Student: The target is a carboxypeptidase regulatory-like domain from Burkholderiales: MFSTHHALRRGALIGALAIGFLSPGLSQAAEVHHSGDVSYACGGVGEDNLKALQAMAPRFNLGFWMVEGPQGAYLANVPIQVKHEGKTVAAFTADGPLCYLKVPSGSYTIEGTHRQQKQSITVQTGNKNAYLRWTQ

The starting nanobody is: QVQLQESGGGLVQAGGSLRLSCAVSGIAVSIADMYWYRQAPGKQRELVAIILSEGYPMYADSAKGRFTISRDNTKNTVYLQMDNLKPEDTAVYYCNAWLNNDNYWGQGTQVTVSS

Predicted structure:
């Protein structure tokens, strides 16, 4: 009997149900994505989306903001590469100014590209409030 | 010396395809993060696509589903396959490489998409 195994594999389709709703006025909720040993969730465009994302913070052990200029204007659509010991362990486009990661304990380099500039920071697990900043 | 040379631009009708090439000398494309940018007249240069040194591709929203970045490590060349071209894709396309803290630019190749 394989019903439990089929249900577990079909559990990956729960995200597809969220994708299937295109109703006006619905708040966009942050989705958790997976790449190898890395889980991540990005967002923070709009107050409700930011609150929903921040409510998920206990699930994660690393987090960073993406900002530019002296006022710290929030960025979106930033291509991100996460490195550990010189190797890329995740790569994604951040669709809002805040990302949370769940990664094995250690030190990680977060690299982003914005306005033809690559910026990076090194972050220890446990820090959920790091800043990746462009001086534009 | 590191040099990047773009080619493959030209005039194409809307709905058509072009493949851009970026031939690289002086560094291996397999150890650099490689980028395609474009710049239309009077506009800021914008990111189109990235292929990371470990082979991961990433795309701007304007390119997703229509453009494909790839590379051939034996030819030390990066490609941008552009399908279903639109007049708004008209721009000079630039290849860019990042290795450590250095970045390098090509001189660009013109793509013109007629309506």
């Amino acid at each position: 009997m394989f019903s439990t195994h089929h249900a577990l594999r079909r559990g990956a389709l729960i995200g597809a149900l969220a994708i299937g709703f295109l109703s006006p006025g619905l708040s966009q909720a942050a989705e958790v994505h997976h790449s190898g040993d890395v889980s991540y969730a990005c967002g923070g465009v709009g107050e409700d989306n930011l609150k929903a994302l921040q409510a998920m913070a206990p699930r994660f052990n690393l987090g960073f903001w993406m900002v530019e200029g002296p006022q710290g204007a929030y960025l979106a659509n930033v291509p991100i590469q996460v490195k550990h010991e010189g190797k890329t362990v995740a790569a994604f486009t951040a669709d809002g100014p805040l990302c949370y990661l769940k990664v094995p304990s250690g030190s990680y380099t977060i690299e982003g590209t914005h306005r033809q500039q690559k910026q990076s920071i090194t972050v220890q697990t446990g820090n959920k409030n790091a800043y990746l900043r462009w001086t534009q | 010396q590191v040099q990047l040379q773009e080619s493959g631009g030209g005039l194409v009708q809307a709905g058509g395809s072009l493949r851009l090439s970026c031939a690289v000398s002086g560094i291996a494309v397999s150890i650099a993060d490689m980028y395609w940018y474009r710049q239309a007249p009077g506009k800021q240069r914008e990111l189109v696509a990235i292929i990371l040194s470990e082979g991961y591709p990433m795309y701007a929203d304007s390119a997703k589903g229509r453009f494909t970045i790839s590379r051939d490590n034996t030819k030390n060349t990066v490609y941008l396959q552009m399908d279903n071209l639109k007049p708004e894709d008209t721009a000079v396309y630039y290849c860019n490489a990042w290795l450590n803290n250095d970045n390098y630019w090509g001189q660009g190749t013109q793509v013109t998409v007629s309506s």

Where do they meet?

Tutor: The site covers target strand residues P79, I80, Q81, T88, A91, F92, T93, E111, T113, Q117 and K118, plus loop residue Q116. Numbering is sequential along each chain, with no antibody scheme. The structures are computed, so every effect on binding is a prediction rather than a measurement.

Student: Is L52F predicted to make this binder stickier?

Tutor: No, far less sticky. In CDR2, L52 rests against target Q81, while the phenylalanine variant has no reliable placement. A rigid ring may be too bulky here.

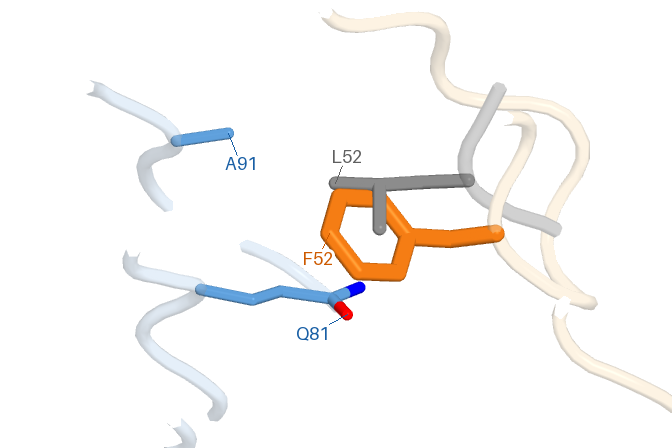
L52F near target Q81 and A91, with the old side chain gray, the new one orange and target residues blue. The close-ups each come from a single predicted structure, whose polar contacts are dashed; the text counts only contacts that most of the models share.

Student: Does D33N/I50V compromise predicted binding relative to the parent sequence?

Tutor: Yes, severely. D33 in CDR1 hydrogen-bonds to target Q81 and forms a salt bridge with target K118, while I50 in CDR2 lies against target P79. The variant removes a charge and trims a hydrophobic side chain. Its pose is uncertain, and either mutation could be responsible.

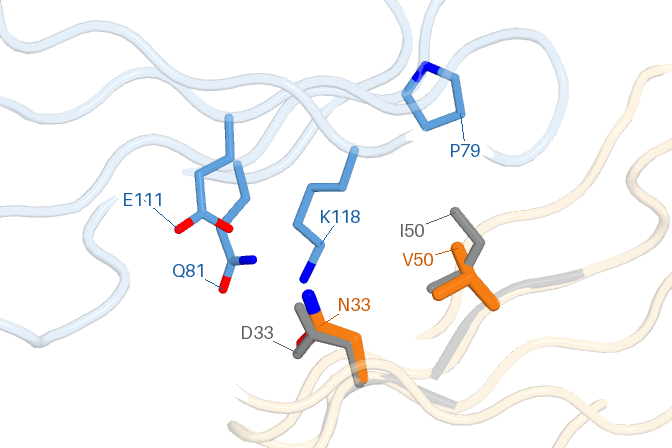
D33N/I50V overlaid on the parent pose, with target P79, Q81, E111 and K118.

Student: Would ordering Y35N/Y59S be expected to give me a better binder?

Tutor: No, a much worse one, with no settled pose. Binder Y35 both presses against target T113 and hydrogen-bonds to it, whereas binder Y59 has no steady contact. Asparagine is probably too short to replace Y35, though Y59S may also matter.

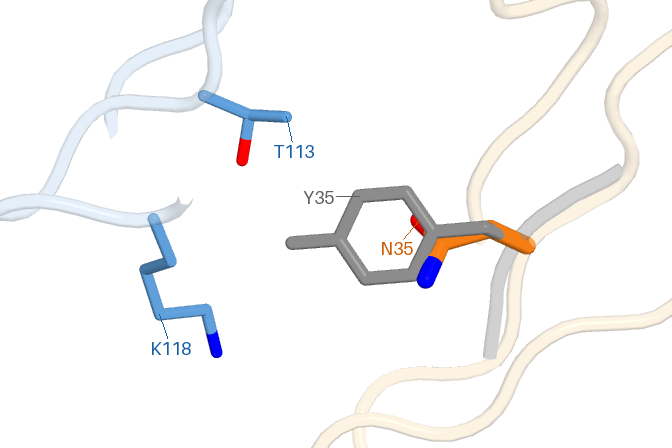
Y35N overlaid on the parent pose, with target T113 and K118.

Student: Does I50W/Y59Q make the modelled binder stickier?

Tutor: No, far less sticky. Binder I50 offers a compact hydrophobic surface to the ring of target P79, and tryptophan may crowd it. With no dependable pose and two mutations, that remains an inference.

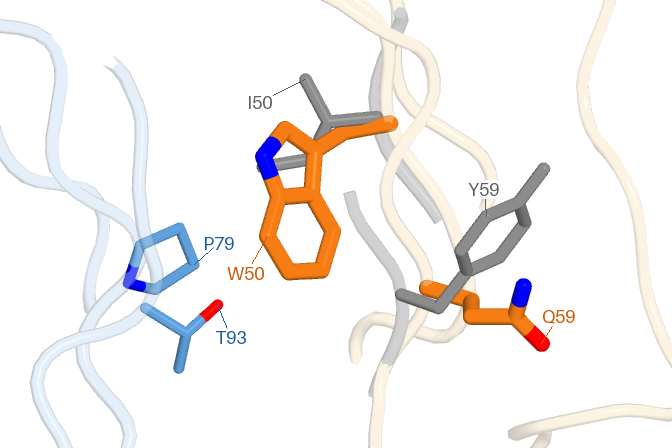
I50W/Y59Q overlaid on the parent pose, with target P79 and T93.

Student: Is Y35N/Y59R expected to compromise binding?

Tutor: Yes, badly. The tyrosine that meets target T113 is gone again, and no convincing complex emerges. Serine and arginine at binder position 59 fare alike, which casts suspicion on Y35N, but both variants also lose Y59.

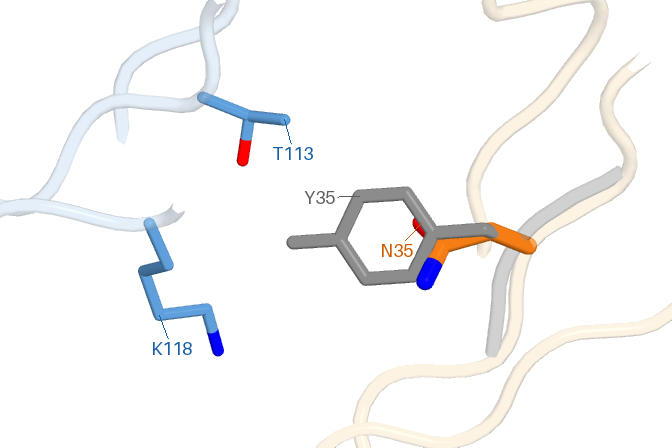
Y35N overlaid on the parent pose, with target T113 and K118.

Student: Would L52S give me a better binder, going by the predictions?

Tutor: No, a far worse one. Serine likely cannot cover target Q81 as leucine does, and the binder's placement becomes unclear. Together with L52F, this suggests that the position needs leucine's size and shape.

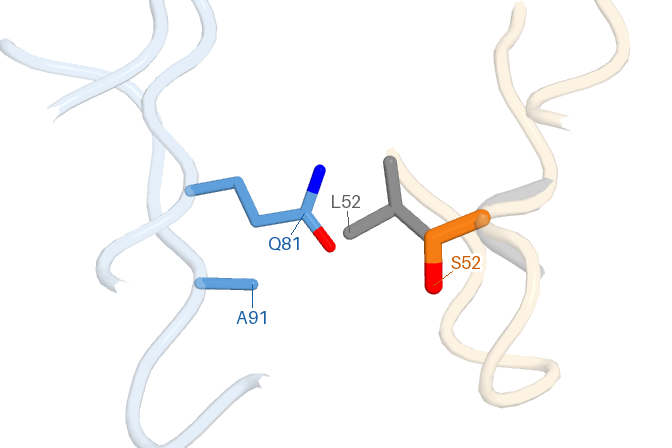
L52S overlaid on the parent pose, with target Q81 and A91.

Student: Should I expect D33E/Y56E to make it stickier?

Tutor: No, expect it to be much less sticky. Glutamate keeps the charge facing target K118 but reaches farther, while Y56E swaps the CDR2 ring lying on target A91 for an acid. Either could explain why no clear pose forms.

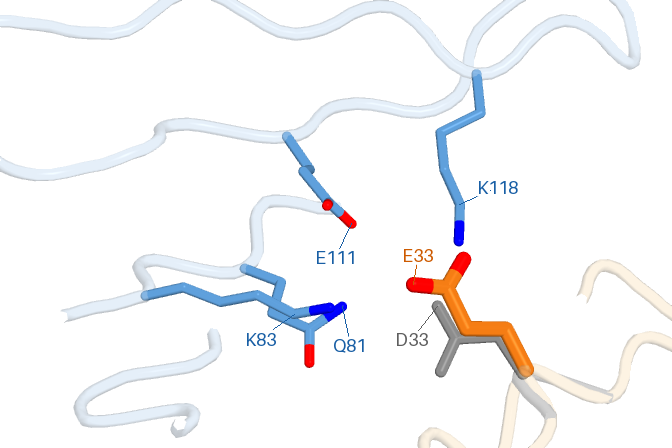
D33E overlaid on the parent pose, with target Q81, K83, E111 and K118.

Student: Does D33E/E54Q compromise computed binding?

Tutor: Yes, heavily, leaving the pose unresolved. Binder E54 only grazes target T88, so D33E is the likelier cause, although it is not isolated. A longer acid might misalign with target Q81 and K118, or approach the like charge of target E111, already close to binder D33.

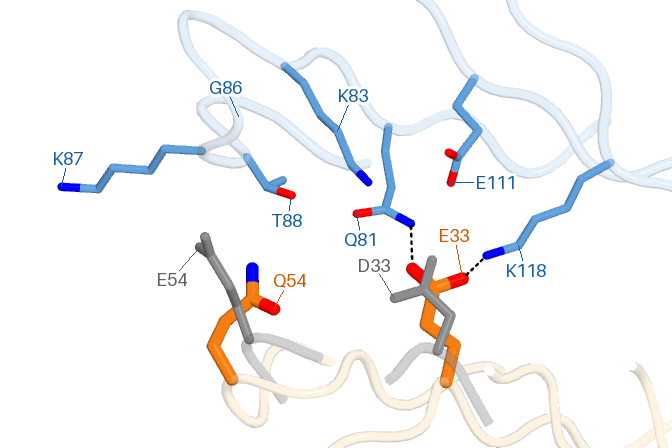
D33E/E54Q with target Q81, T88, E111 and K118 among the residues drawn.

Student: Would ordering Y56N get me a better predicted binder?

Tutor: No, a much worse one. The binder loses the ring covering target A91 and cannot be placed with confidence. A small polar amide seems a poor partner for alanine's methyl group.

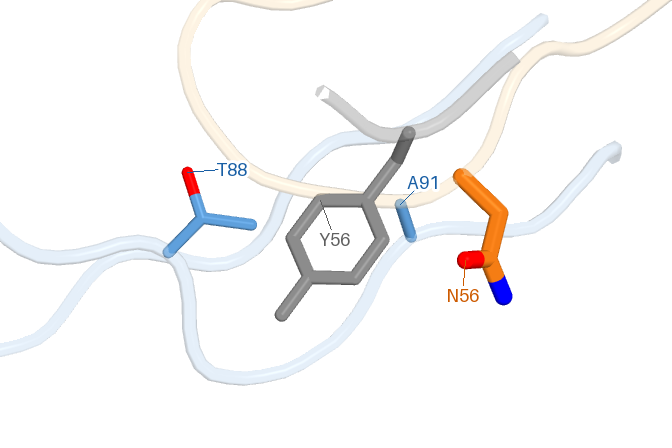
Y56N overlaid on the parent pose, with target T88 and A91.

Student: Is E54K/N100D predicted to be stickier?

Tutor: No, far less sticky, and its pose is doubtful. Binder E54 merely brushes target T88, and N100 in CDR3 has no lasting contact, so the contacts do not explain this loss.

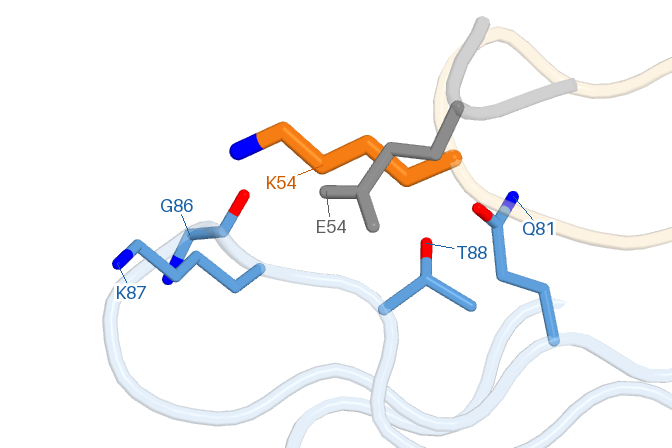
E54K overlaid on the parent pose, with target Q81, G86, K87 and T88.

Student: Does W98Y compromise modelled binding?

Tutor: Yes, greatly. W98 in CDR3 lies across target Q117 and K118, while the tyrosine variant finds no trustworthy fit. The broad indole probably covers these long side chains better than a single ring can.

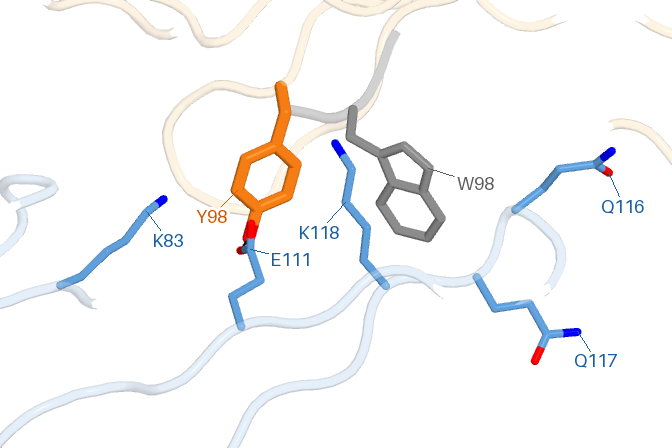
W98Y with target K83, E111, Q116, Q117 and K118.

Student: Would D33N alone be expected to give a better binder?

Tutor: No, a far worse one, without a well-defined pose. Asparagine keeps aspartate's size and can still hydrogen-bond, but it cannot form the salt bridge to target K118. The charge therefore appears valuable, even with target E111 nearby.

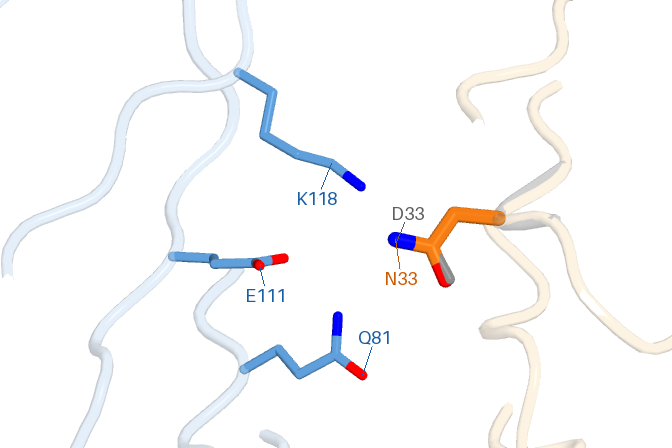
D33N overlaid on the parent pose, with target Q81, E111 and K118.

Student: Does E54N/N103Q make the binder stickier in the predictions?

Tutor: Yes, stickier, and this variant replaces the starting design as the parent sequence. Binder N54 skims target T88, as E54 does. In CDR3, N103 has no steady contact, while Q103 lightly touches target Q116 and Q117. Glutamine's extra reach may help, as may a shorter, neutral residue at 54, but neither mutation can take the credit alone.

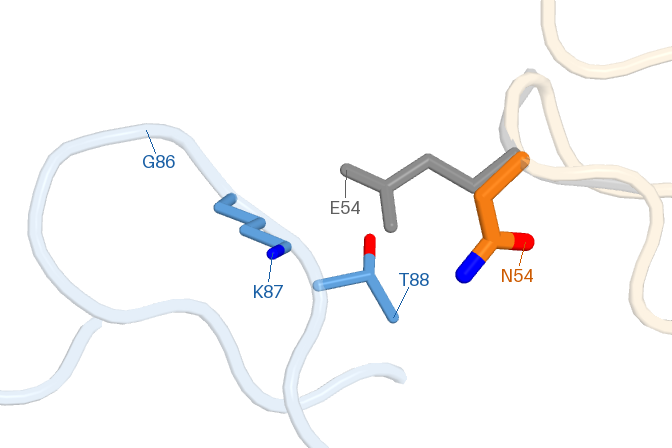
E54N with target G86, K87 and T88.

Student: Does N54K/W98Y compromise predicted binding relative to that parent sequence?

Tutor: Yes, sharply. It replaces both the asparagine beside target T88 and the indole on target Q117 and K118, and no credible pose results. W98Y is damaging by itself in the starting design, so it may be enough here. The lysine's share is unknown.

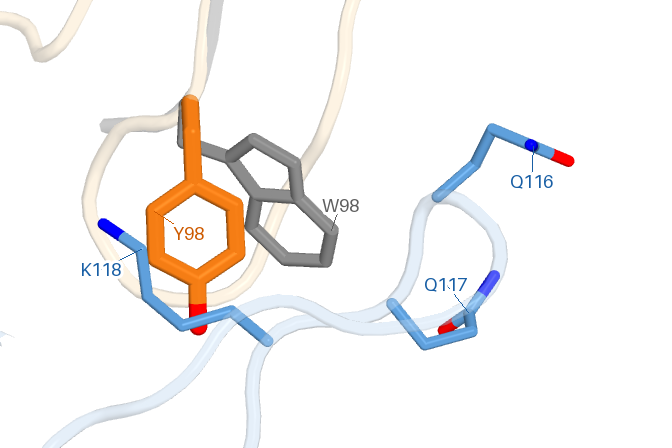
W98Y overlaid on the parent pose, with target Q116, Q117 and K118.

Student: Would ordering I31E give me a better predicted binder than I have now?

Tutor: Yes, a better one, and the mutation joins the parent sequence. It turns a hydrophobic CDR1 residue into an acid. Neither side chain touches the target consistently, so the contacts leave the gain unexplained.

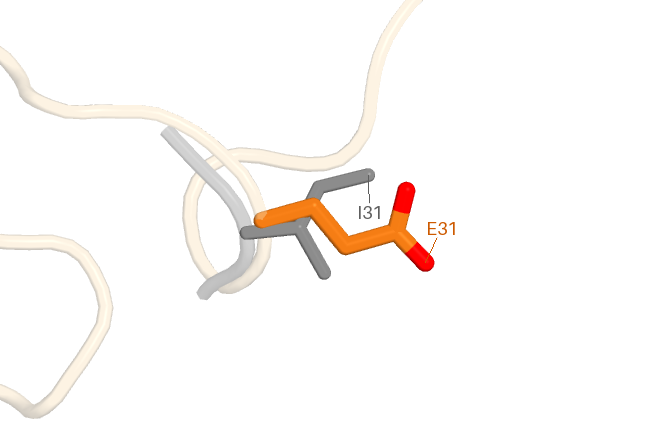
I31E, with no target residue close enough to be drawn.

Student: Which design is best overall?

Tutor: The one carrying I31E/E54N/N103Q, which has a confidently modelled interface and is predicted to bind far better than the start: QVQLQESGGGLVQAGGSLRLSCAVSGIAVSEADMYWYRQAPGKQRELVAIILSNGYPMYADSAKGRFTISRDNTKNTVYLQMDNLKPEDTAVYYCNAWLNNDQYWGQGTQVTVSS

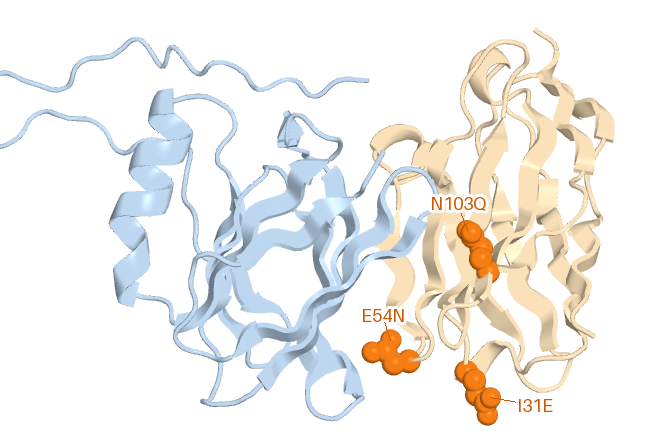
The final complex, with the target pale blue, the binder pale orange and the I31E/E54N/N103Q side chains as orange spheres.

Student: What does this target want from a binder?

Tutor: The predictions favor a short acid at binder position 33 for target Q81 and K118, leucine at 52 against target Q81, tyrosine at 56 over target A91, and tryptophan at 98 across target Q117 and K118. They also support binder Y35 on target T113 and binder I50 on target P79, though only through paired mutations.

The remaining contacts are untested by mutation. Binder L47 and M58 add hydrophobic surface against target P79, with M58 also reaching target A91 and F92. Framework residues Y37, R45 and W105 gather around target Q116, where R45 makes a backbone hydrogen bond.

The predictions favor keeping this core and changing its margins, with glutamate at binder position 31 and the amide pair N54 and Q103. They argue against neutralizing D33, making L52 aromatic or small and polar, and shrinking Y56 or W98. Less certainly, they also disfavor a longer acid at 33 and lysine at 54.